The target was a bacterial histone deacetylase domain-containing protein.

Target sequence: MRRIGFPWSEHLLTRTLHSVAGTELAARKAFEHGIALHISGGYHHAHQDFGSGYCIFNDLVFSARRMINQGLADKVLIIDCDVHQGDGTATMTVGDANIISCSIHCRQNFPARKADSHYDIELEKDAGDDEYLSTLEQILPLLILTHRPDLILYDAGVDVHAEDELGLLQLSLEGIFRRDMSVLRHARDAAIPIACVTGGGYCKDPLQLTLRHSQLFHAAAMLYR

Starting minibinder sequence: MTLREKRVATLRETAEKLMKIADDYGDGGARFLALVLLEFAKISEENGVIFKVFEEYIVLTIE

In silico complex, binder last:
Amino acid sequence: MRRIGFPWSEHLLTRTLHSVAGTELAARKAFEHGIALHISGGYHHAHQDFGSGYCIFNDLVFSARRMINQGLADKVLIIDCDVHQGDGTATMTVGDANIISCSIHCRQNFPARKADSHYDIELEKDAGDDEYLSTLEQILPLLILTHRPDLILYDAGVDVHAEDELGLLQLSLEGIFRRDMSVLRHARDAAIPIACVTGGGYCKDPLQLTLRHSQLFHAAAMLYR
Amino acid sequence: MTLREKRVATLRETAEKLMKIADDYGDGGARFLALVLLEFAKISEENGVIFKVFEEYIVLTIE
């Protein structure tokens, strides 16, 4: 039995800070290379759920603020495709003209009480590949045209997979690949640097978890070769 | 060796070290990361892409 979440410790704090630093590094490297992949990150519940969710610090918002403060970006679009609403990201960016939050999530998944992102794209429980991708393909070009971001931060969580232990959506492996291809293609075609984090995914079989996350890596290799 | 071949070898060597840590200590995070690095090595070979790895944070870019 899992011992209930994780207690505070210097080890946990250190690992979390390193993962947040990795998302910032990925954002910087995306400006140099067009794309950067951070194997971790996606702490989009961090703020008011400290110690109760799986997130402690919000790496996406922190990194977006750093890029703006350092003068590398004027406007950052956060595309959060984790199955859970990025409610911490939404709350931390409310009213911000320079950090635009978009969460594509399952309505029935945690959190039960939703925050208000700039864009909340809610899918119903059991939505599969075609509904997900039809929705995403409608929204992505609108977000880019409307906001003209200098940087995209992409949470490529794989908890949208049909067999995920927590998520209630029904994407196949091919569906995840098509999702990642769609996000990356729109960013590349608009010449917008994109930094990706692997995000959430809950599977006891590490081979299956790796396969799900690897769809992002395959999409990146295909589009940026 | 080409640059790509050198980077692939580094990915595989690092993955082997991480897999040993995972086996020795039961570290699921190390196992996952090892499997991810092996997948990057495979992708690099199959697609001819070159990954650059920034070791402290496991951030990769395509050159």
């Amino acid at each position: 039995m899992r011992r209930i979440g994780f207690p505070w410790s210097e080890h946990l704090l250190t690992r979390t800070l390193h993962s947040v630093a990795g998302t910032e590094l990925a954002a910087r490297k995306a400006f140099e290379h067009g794309i950067a992949l951070h194997i971790s990150g996606g702490y989009h519940h961090a703020h008011q759920d400290f110690g109760s969710g799986y997130c402690i610090f919000n790496d996406l918002v922190f990194s977006a603020r750093r890029m703006i403060n350092q003068g590398l970006a004027d406007k950052v679009l956060i595309i959060d495709c984790d199955v859970h609403q990025g409610d911490g990201t939404a709350t931390m960016t409310v009213g911000d003209a320079n950090i635009i939050s978009c969460s594509i999530h399952c309505r029935q998944n945690f959190p039960a009480r939703k925050a208000d992102s700039h864009y909340d794209i809610e899918l119903e429980k059991d939505a599969g590949d075609d509904e997900y991708l039809s929705t995403l393909e409608q929204i992505l070009p609108l977000l880019i045209l409307t906001h003209r971001p200098d940087l995209i931060l992409y949470d490529a969580g794989v908890d949208v997979h049909a067999e995920d232990e927590l998520g209630l959506l029904q994407l196949s492996l091919e569906g995840i690949f098509r999702r990642d291809m769609s996000v990356l293609r729109h960013a590349r075609d608009a010449a917008i640097p994109i930094a990706c984090v692997t995000g959430g995914g809950y599977c006891k079989d590490p081979l299956q978890l790796t396969l799900r996350h690897s769809q992002l890596f395959h999409a990146a290799a295909m589009l940026y070769r | 060796m080409t640059l790509r071949e050198k980077r692939v070898a580094t990915l595989r060597e690092t993955a082997e070290k991480l897999m040993k840590i995972a086996d020795d200590y039961g570290d699921g995070g190390a196992r996952f990361l090892a499997l991810v690095l092996l997948e990057f090595a495979k992708i690099s070979e199959e697609n001819g892409v070159i990954f650059k790895v920034f070791e402290e944070y496991i951030v990769l870019t395509i050159e």

All structures and binding outcomes described here were computed, not measured.

## Step 1: position 36

The predicted result of serine in place of the binder's Val36 was a large gain in binding. In the second helix, valine had touched target Ile39 and Phe217; serine kept only Phe217, and binder Phe32 left target Leu209. A smaller side chain may have let the helix sit better, although lost contacts alone did not explain the gain. This variant became the template, the best design so far and the basis for further mutation.

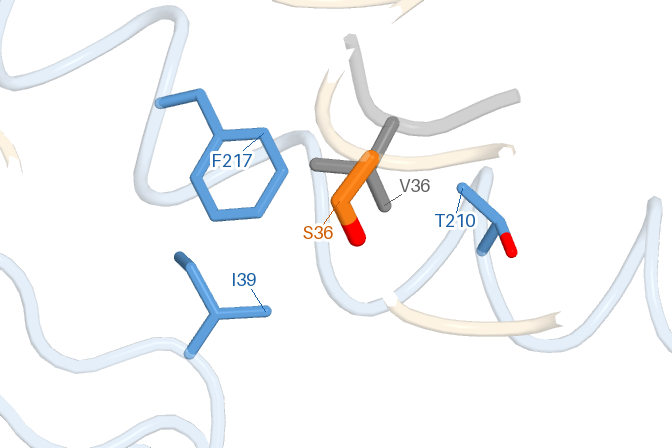
Serine (orange) in place of Val36 (gray), with target Ile39, Thr210 and Phe217 (blue). Here and below, any dashes link polar atoms that lie close in one sampled model; the text follows the consensus of the predictions, so the two can differ.

## Step 2: position 27

Threonine in place of the binder's Asp27 was a computed regression from the template. The loop aspartate had formed a salt bridge with target Arg15, whereas neutral threonine found no stable partner. Losing the charge pair probably accounted for the decline, and Asp27 was retained.

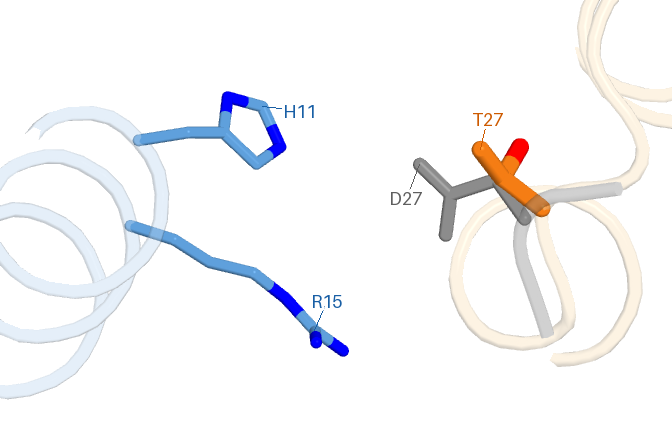
Threonine in place of Asp27, with target His11 and Arg15.

## Step 3: position 59

Introduced into the template, glycine in place of Val59 severely impaired predicted binding. From the second strand, valine had rested against target Gly22, Leu25, Ala26 and His38. Glycine only grazed target residues 37 to 39, probably leaving a cavity and loosening the strand. Val59 stayed.

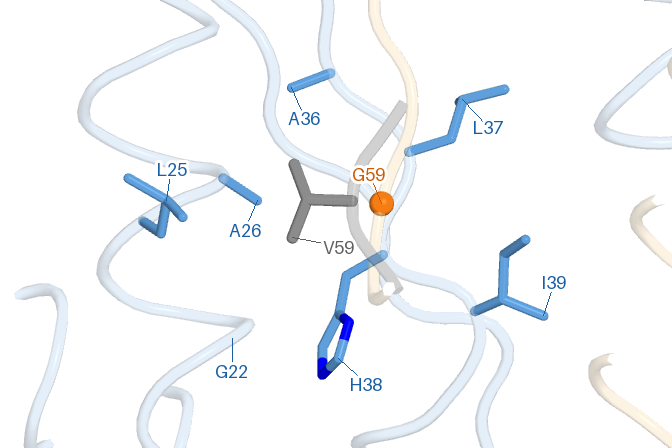
Glycine in place of Val59, with target Gly22, Leu25, Ala26 and His38.

## Step 4: position 39

Glutamine in place of the binder's Glu39 improved modelled binding. This helix position stayed against target Ser214 and Phe217 but lost its charge and its hydrogen bond to target His218. Elsewhere, binder Phe54 reached target Leu25, and binder Ile62 reached target Ile35. The local contacts offered no clear explanation. Gln39 entered the template.

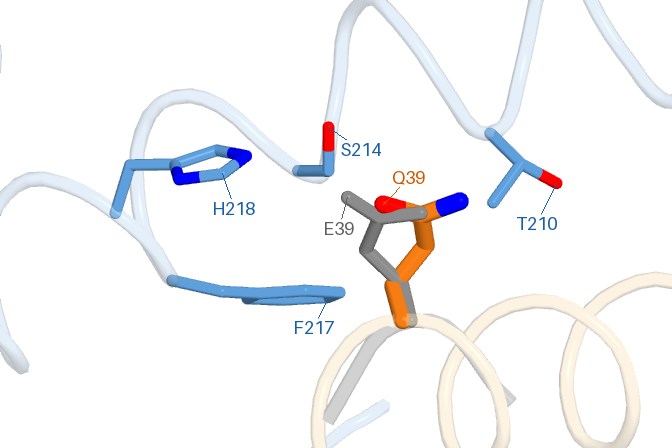
Glutamine in place of Glu39, with target Ser214, Phe217 and His218.

## Step 5: positions 47 and 60

The prediction for threonine in place of Asn47, together with valine in place of Leu60, was a gain. In the binder's second helix, Thr47 turned a glancing contact with target Arg225 into a backbone hydrogen bond. Val60, a residue type that favors strands, kept the backbone pairing with target Leu37 but lost leucine's contact with target Ile39. The salt bridge from binder Asp27 to target Arg15 also reappeared. Both mutations were carried forward, their contributions unresolved.

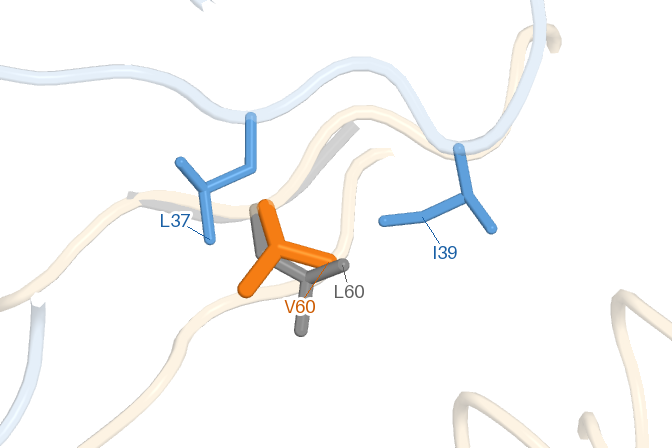
Valine in place of Leu60, with target Leu37 and Ile39.

## Step 6: position 54

Aspartate in place of Phe54, in the binder's first strand, was a predicted improvement on the template. Phenylalanine had lain against target Leu25 and Lys29; aspartate touched only Leu25. An acid may suit the lysine's neighborhood better than a hydrophobic group, although no salt bridge appeared. Asp54 was adopted.

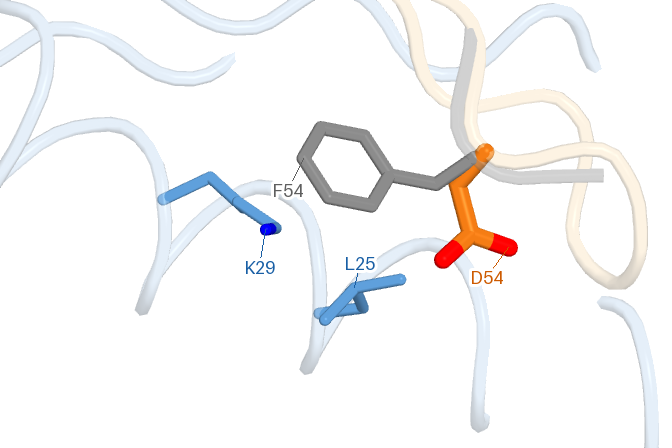
Aspartate in place of Phe54, with target Leu25 and Lys29.

## Step 7: position 43

Swapped into the template, tyrosine in place of Ile43 sharply weakened computed binding. Both residues met target Phe217 and His218 from the second helix, but binder Gln39 now lost target Phe217, and binder Glu56 lost its backbone hydrogen bond to target His18. The bulky ring may have shifted the binder. Ile43 was kept.

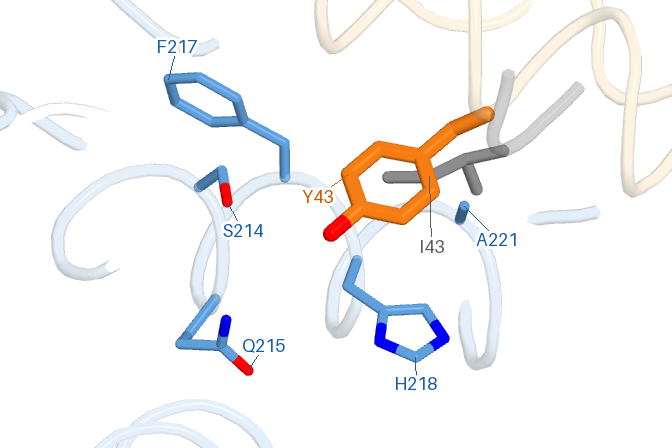
Tyrosine in place of Ile43, with target Phe217, His218 and Ala221.

## Step 8: position 40

Methionine in place of the binder's Phe40 left predicted binding about the same. The flexible, hydrophobic side chain preserved the helix's contacts with target Ile39 and Phe217, apparently standing in for the ring. Binder Gln39 and Phe51 lost their respective contacts with target Phe217 and Ala221 at no evident cost. The template kept Phe40.

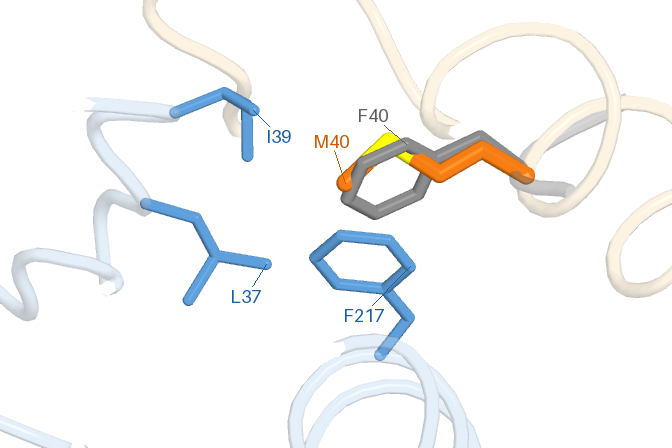
Methionine in place of Phe40, with target Leu37, Ile39 and Phe217.

## Step 9: position 54

The computed result of valine in place of the binder's Asp54 was a large loss. Like the original phenylalanine, valine touched target Lys29 as well as Leu25. Binder Glu56 lost its hydrogen bond to target His18, and binder Thr61 left target Ala36. Both hydrophobic residues had thus fared worse than aspartate, consistent with a preference for polarity or negative charge here. Asp54 remained.

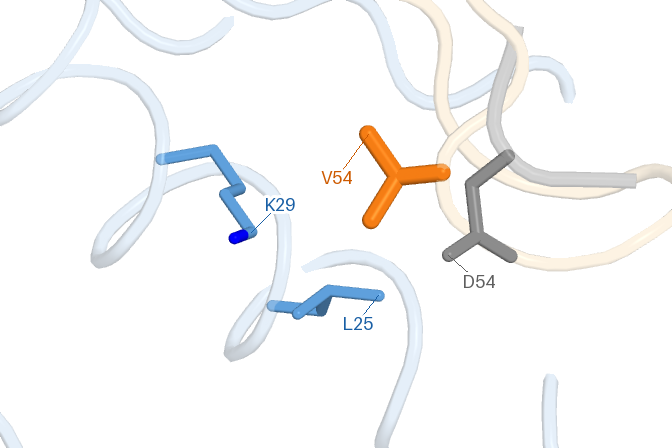
Valine in place of Asp54, with target Leu25 and Lys29.

## Step 10: position 33

Valine in place of Leu33 brought essentially no predicted change from the template. Either side chain reached target Ile39 from the binder's second helix, suggesting that a shorter hydrophobic group sufficed. The mutation was not carried forward.

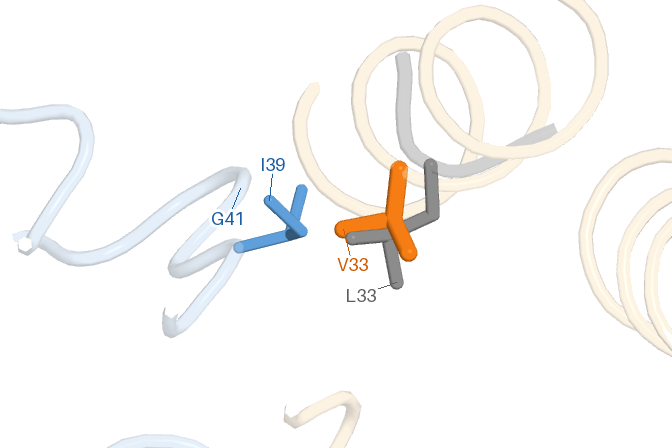
Valine in place of Leu33, with target Ile39 and Gly41.

## Step 11: position 57

Introduced into a template loop, lysine in place of Tyr57 did not appreciably alter modelled binding. Tyrosine had covered target His18, Ala21, Gly22 and Leu25, and lysine retained all but His18. Its long aliphatic stem plausibly replaced much of the ring's surface. Tyr57 stayed.

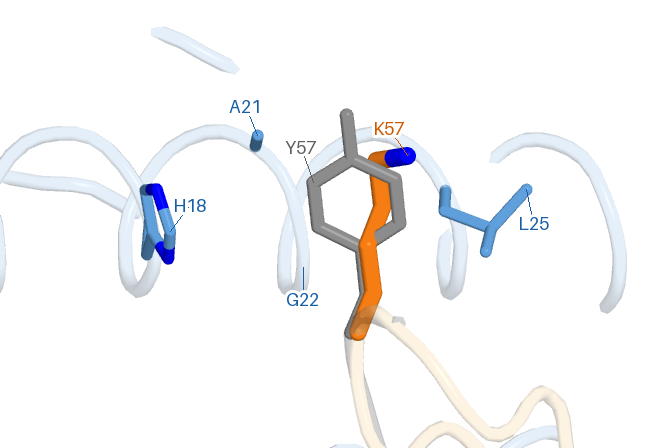
Lysine in place of Tyr57, with target His18, Ala21, Gly22 and Leu25.

## Step 12: position 40

Tyrosine in place of the binder's Phe40 greatly worsened predicted binding. It kept target Ile39 and Phe217 and added Ser214, but the surrounding contacts rearranged: binder Arg31 left target Pro206, and target Phe217 exchanged binder Ser36 for Phe51 and Val60. Since methionine had been tolerated, the likely difficulty was fitting a hydroxyl on a rigid ring into a hydrophobic site. Phe40 was retained.

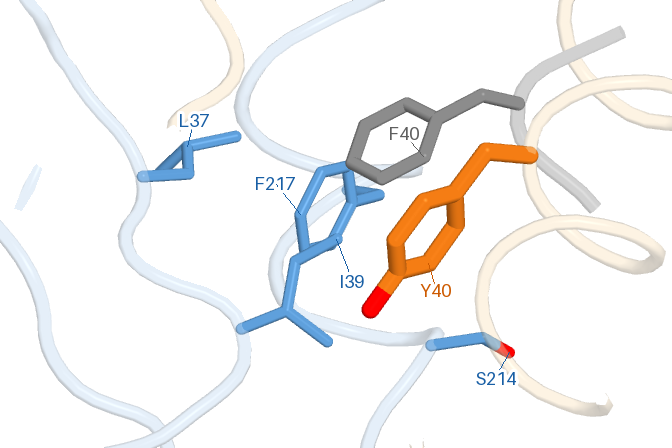
Tyrosine in place of Phe40, with target Ile39, Ser214 and Phe217.

## Step 13: positions 35 and 59

The prediction for asparagine in place of Leu35, combined with glycine in place of Val59, was a large loss. On the binder's second helix, leucine had touched target Pro206, Leu207 and Thr210; asparagine kept only Thr210. Glycine again gave up valine's contacts with target Gly22, Leu25, Ala26 and His38. Step 3 suggested that glycine could account for the loss, but asparagine was not tested alone. Neither was adopted.

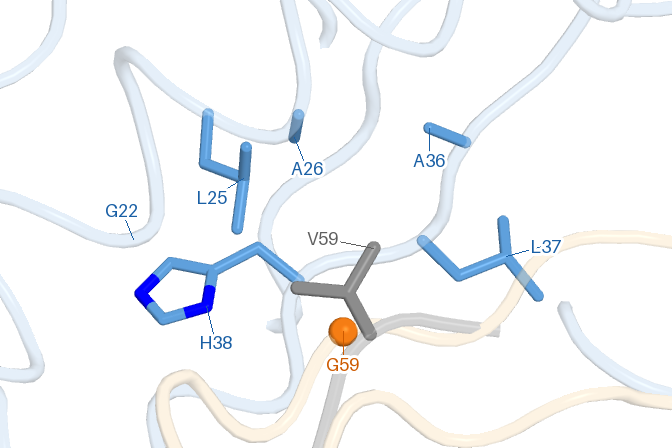
Glycine in place of Val59, with target Gly22, Leu25, Ala26 and Leu37.

## Step 14: positions 58 and 62

Leucine in place of Ile58 and valine in place of Ile62 together left computed binding level with the template. In the binder's second strand, Leu58 preserved both the backbone hydrogen bond and the packing with target Ile39. The shorter Val62 kept target Tyr224 but lost Ile35 and Ala220. Intact strand pairing may explain the tolerance. The template was unchanged.

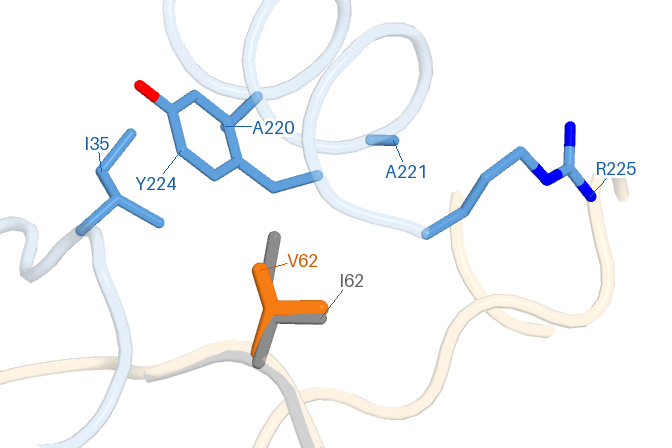
Valine in place of Ile62, with target Ile35, Ala220 and Tyr224.

## Step 15: positions 35 and 58

Swapped into the template together, serine in place of Leu35 and leucine in place of Ile58 made little difference to predicted binding. Serine kept target Thr210 but gave up Pro206 and Leu207, while Leu58 again paired with target Ile39. Binder Phe32 shifted from target Ile39 and Thr198 to Leu209. A large hydrophobic residue at position 35 therefore appeared dispensable in this combination. Neither mutation was kept.

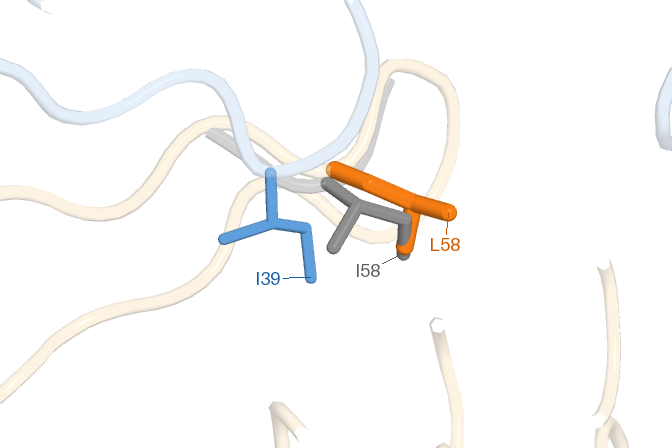
Leucine in place of Ile58, with target Ile39.

## Step 16: positions 39 and 40

Glutamate in place of the binder's Gln39, with methionine in place of Phe40, left modelled binding about the same. Glutamate touched target Ser214 but no longer Phe217, while methionine held target Ile39 and Phe217. As in step 8, hydrophobic coverage seemed to matter more than an aromatic ring. The template stood.

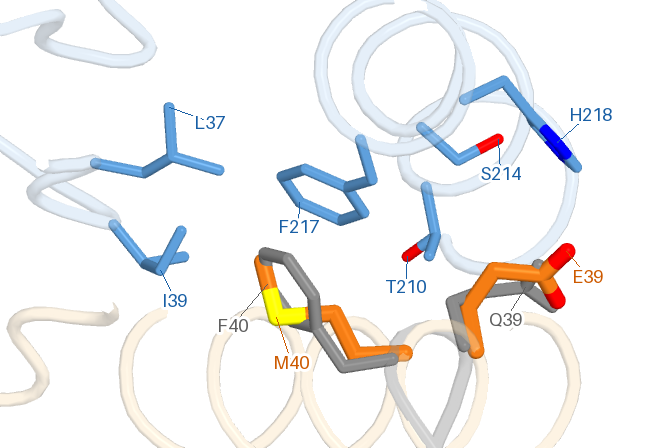
Glutamate in place of Gln39 and methionine in place of Phe40, with target Ile39, Ser214 and Phe217.

## Step 17: position 39

The predicted result of glutamate in place of the binder's Gln39, on its own, was no appreciable change. Glutamate kept target Ser214 and Phe217 and restored the hydrogen bond to target His218. Glutamine's advantage in step 4 was not reproduced, so it may have depended on the surrounding sequence. Gln39 remained.

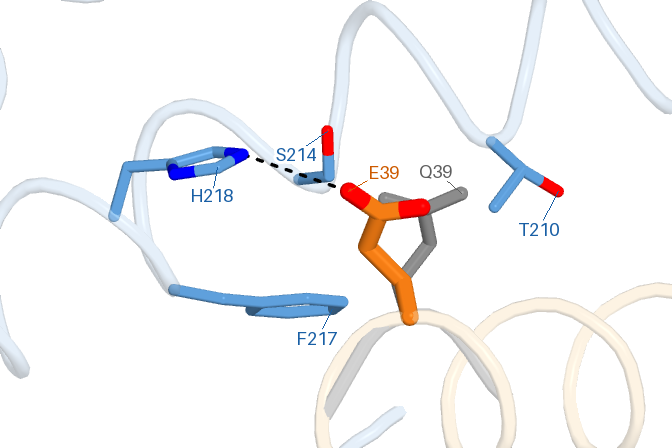
Glutamate in place of Gln39, with target Ser214, Phe217 and His218.

## The resulting design

The best design was the template established in step 6, which carried Ser36, Gln39, Thr47, Asp54 and Val60. It was predicted to bind far better than the starting design, and its interface was modelled with confidence.

Final sequence: MTLREKRVATLRETAEKLMKIADDYGDGGARFLALSLLQFAKISEETGVIFKVDEEYIVVTIE

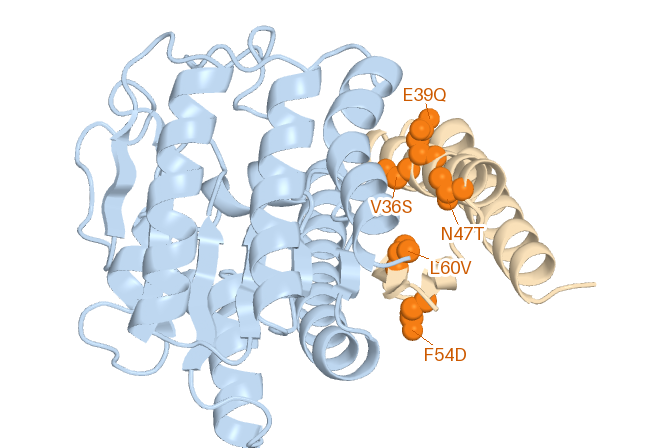
The final complex, with the target pale blue, the binder pale orange and side chains that differ from the start as orange spheres.

The predictions favored a binder that paired a strand with the target's backbone and laid a helix across target Ile39 and Phe217. Binder positions 58 and 60 supplied the backbone hydrogen bonds, to target Ile39 and Leu37 respectively. Between them, the compact, branched Val59 filled the space beside target Gly22, Leu25 and Ala26. On the binder's helix, the preferred residues facing target Phe217 were a small serine at 36, a hydrophobic phenylalanine or methionine at 40, and an aliphatic isoleucine at 43. Aspartate was favored at binder positions 27 and 54, near target Arg15 and Lys29.

Binder positions 33, 35, 39, 57, 58 and 62 accepted some variation, in several cases tested only in pairs. The changes to avoid, by these predictions, were glycine at 59, tyrosine at 40 or 43, a return to valine at 36, a hydrophobic residue at 54 and loss of the acid at 27.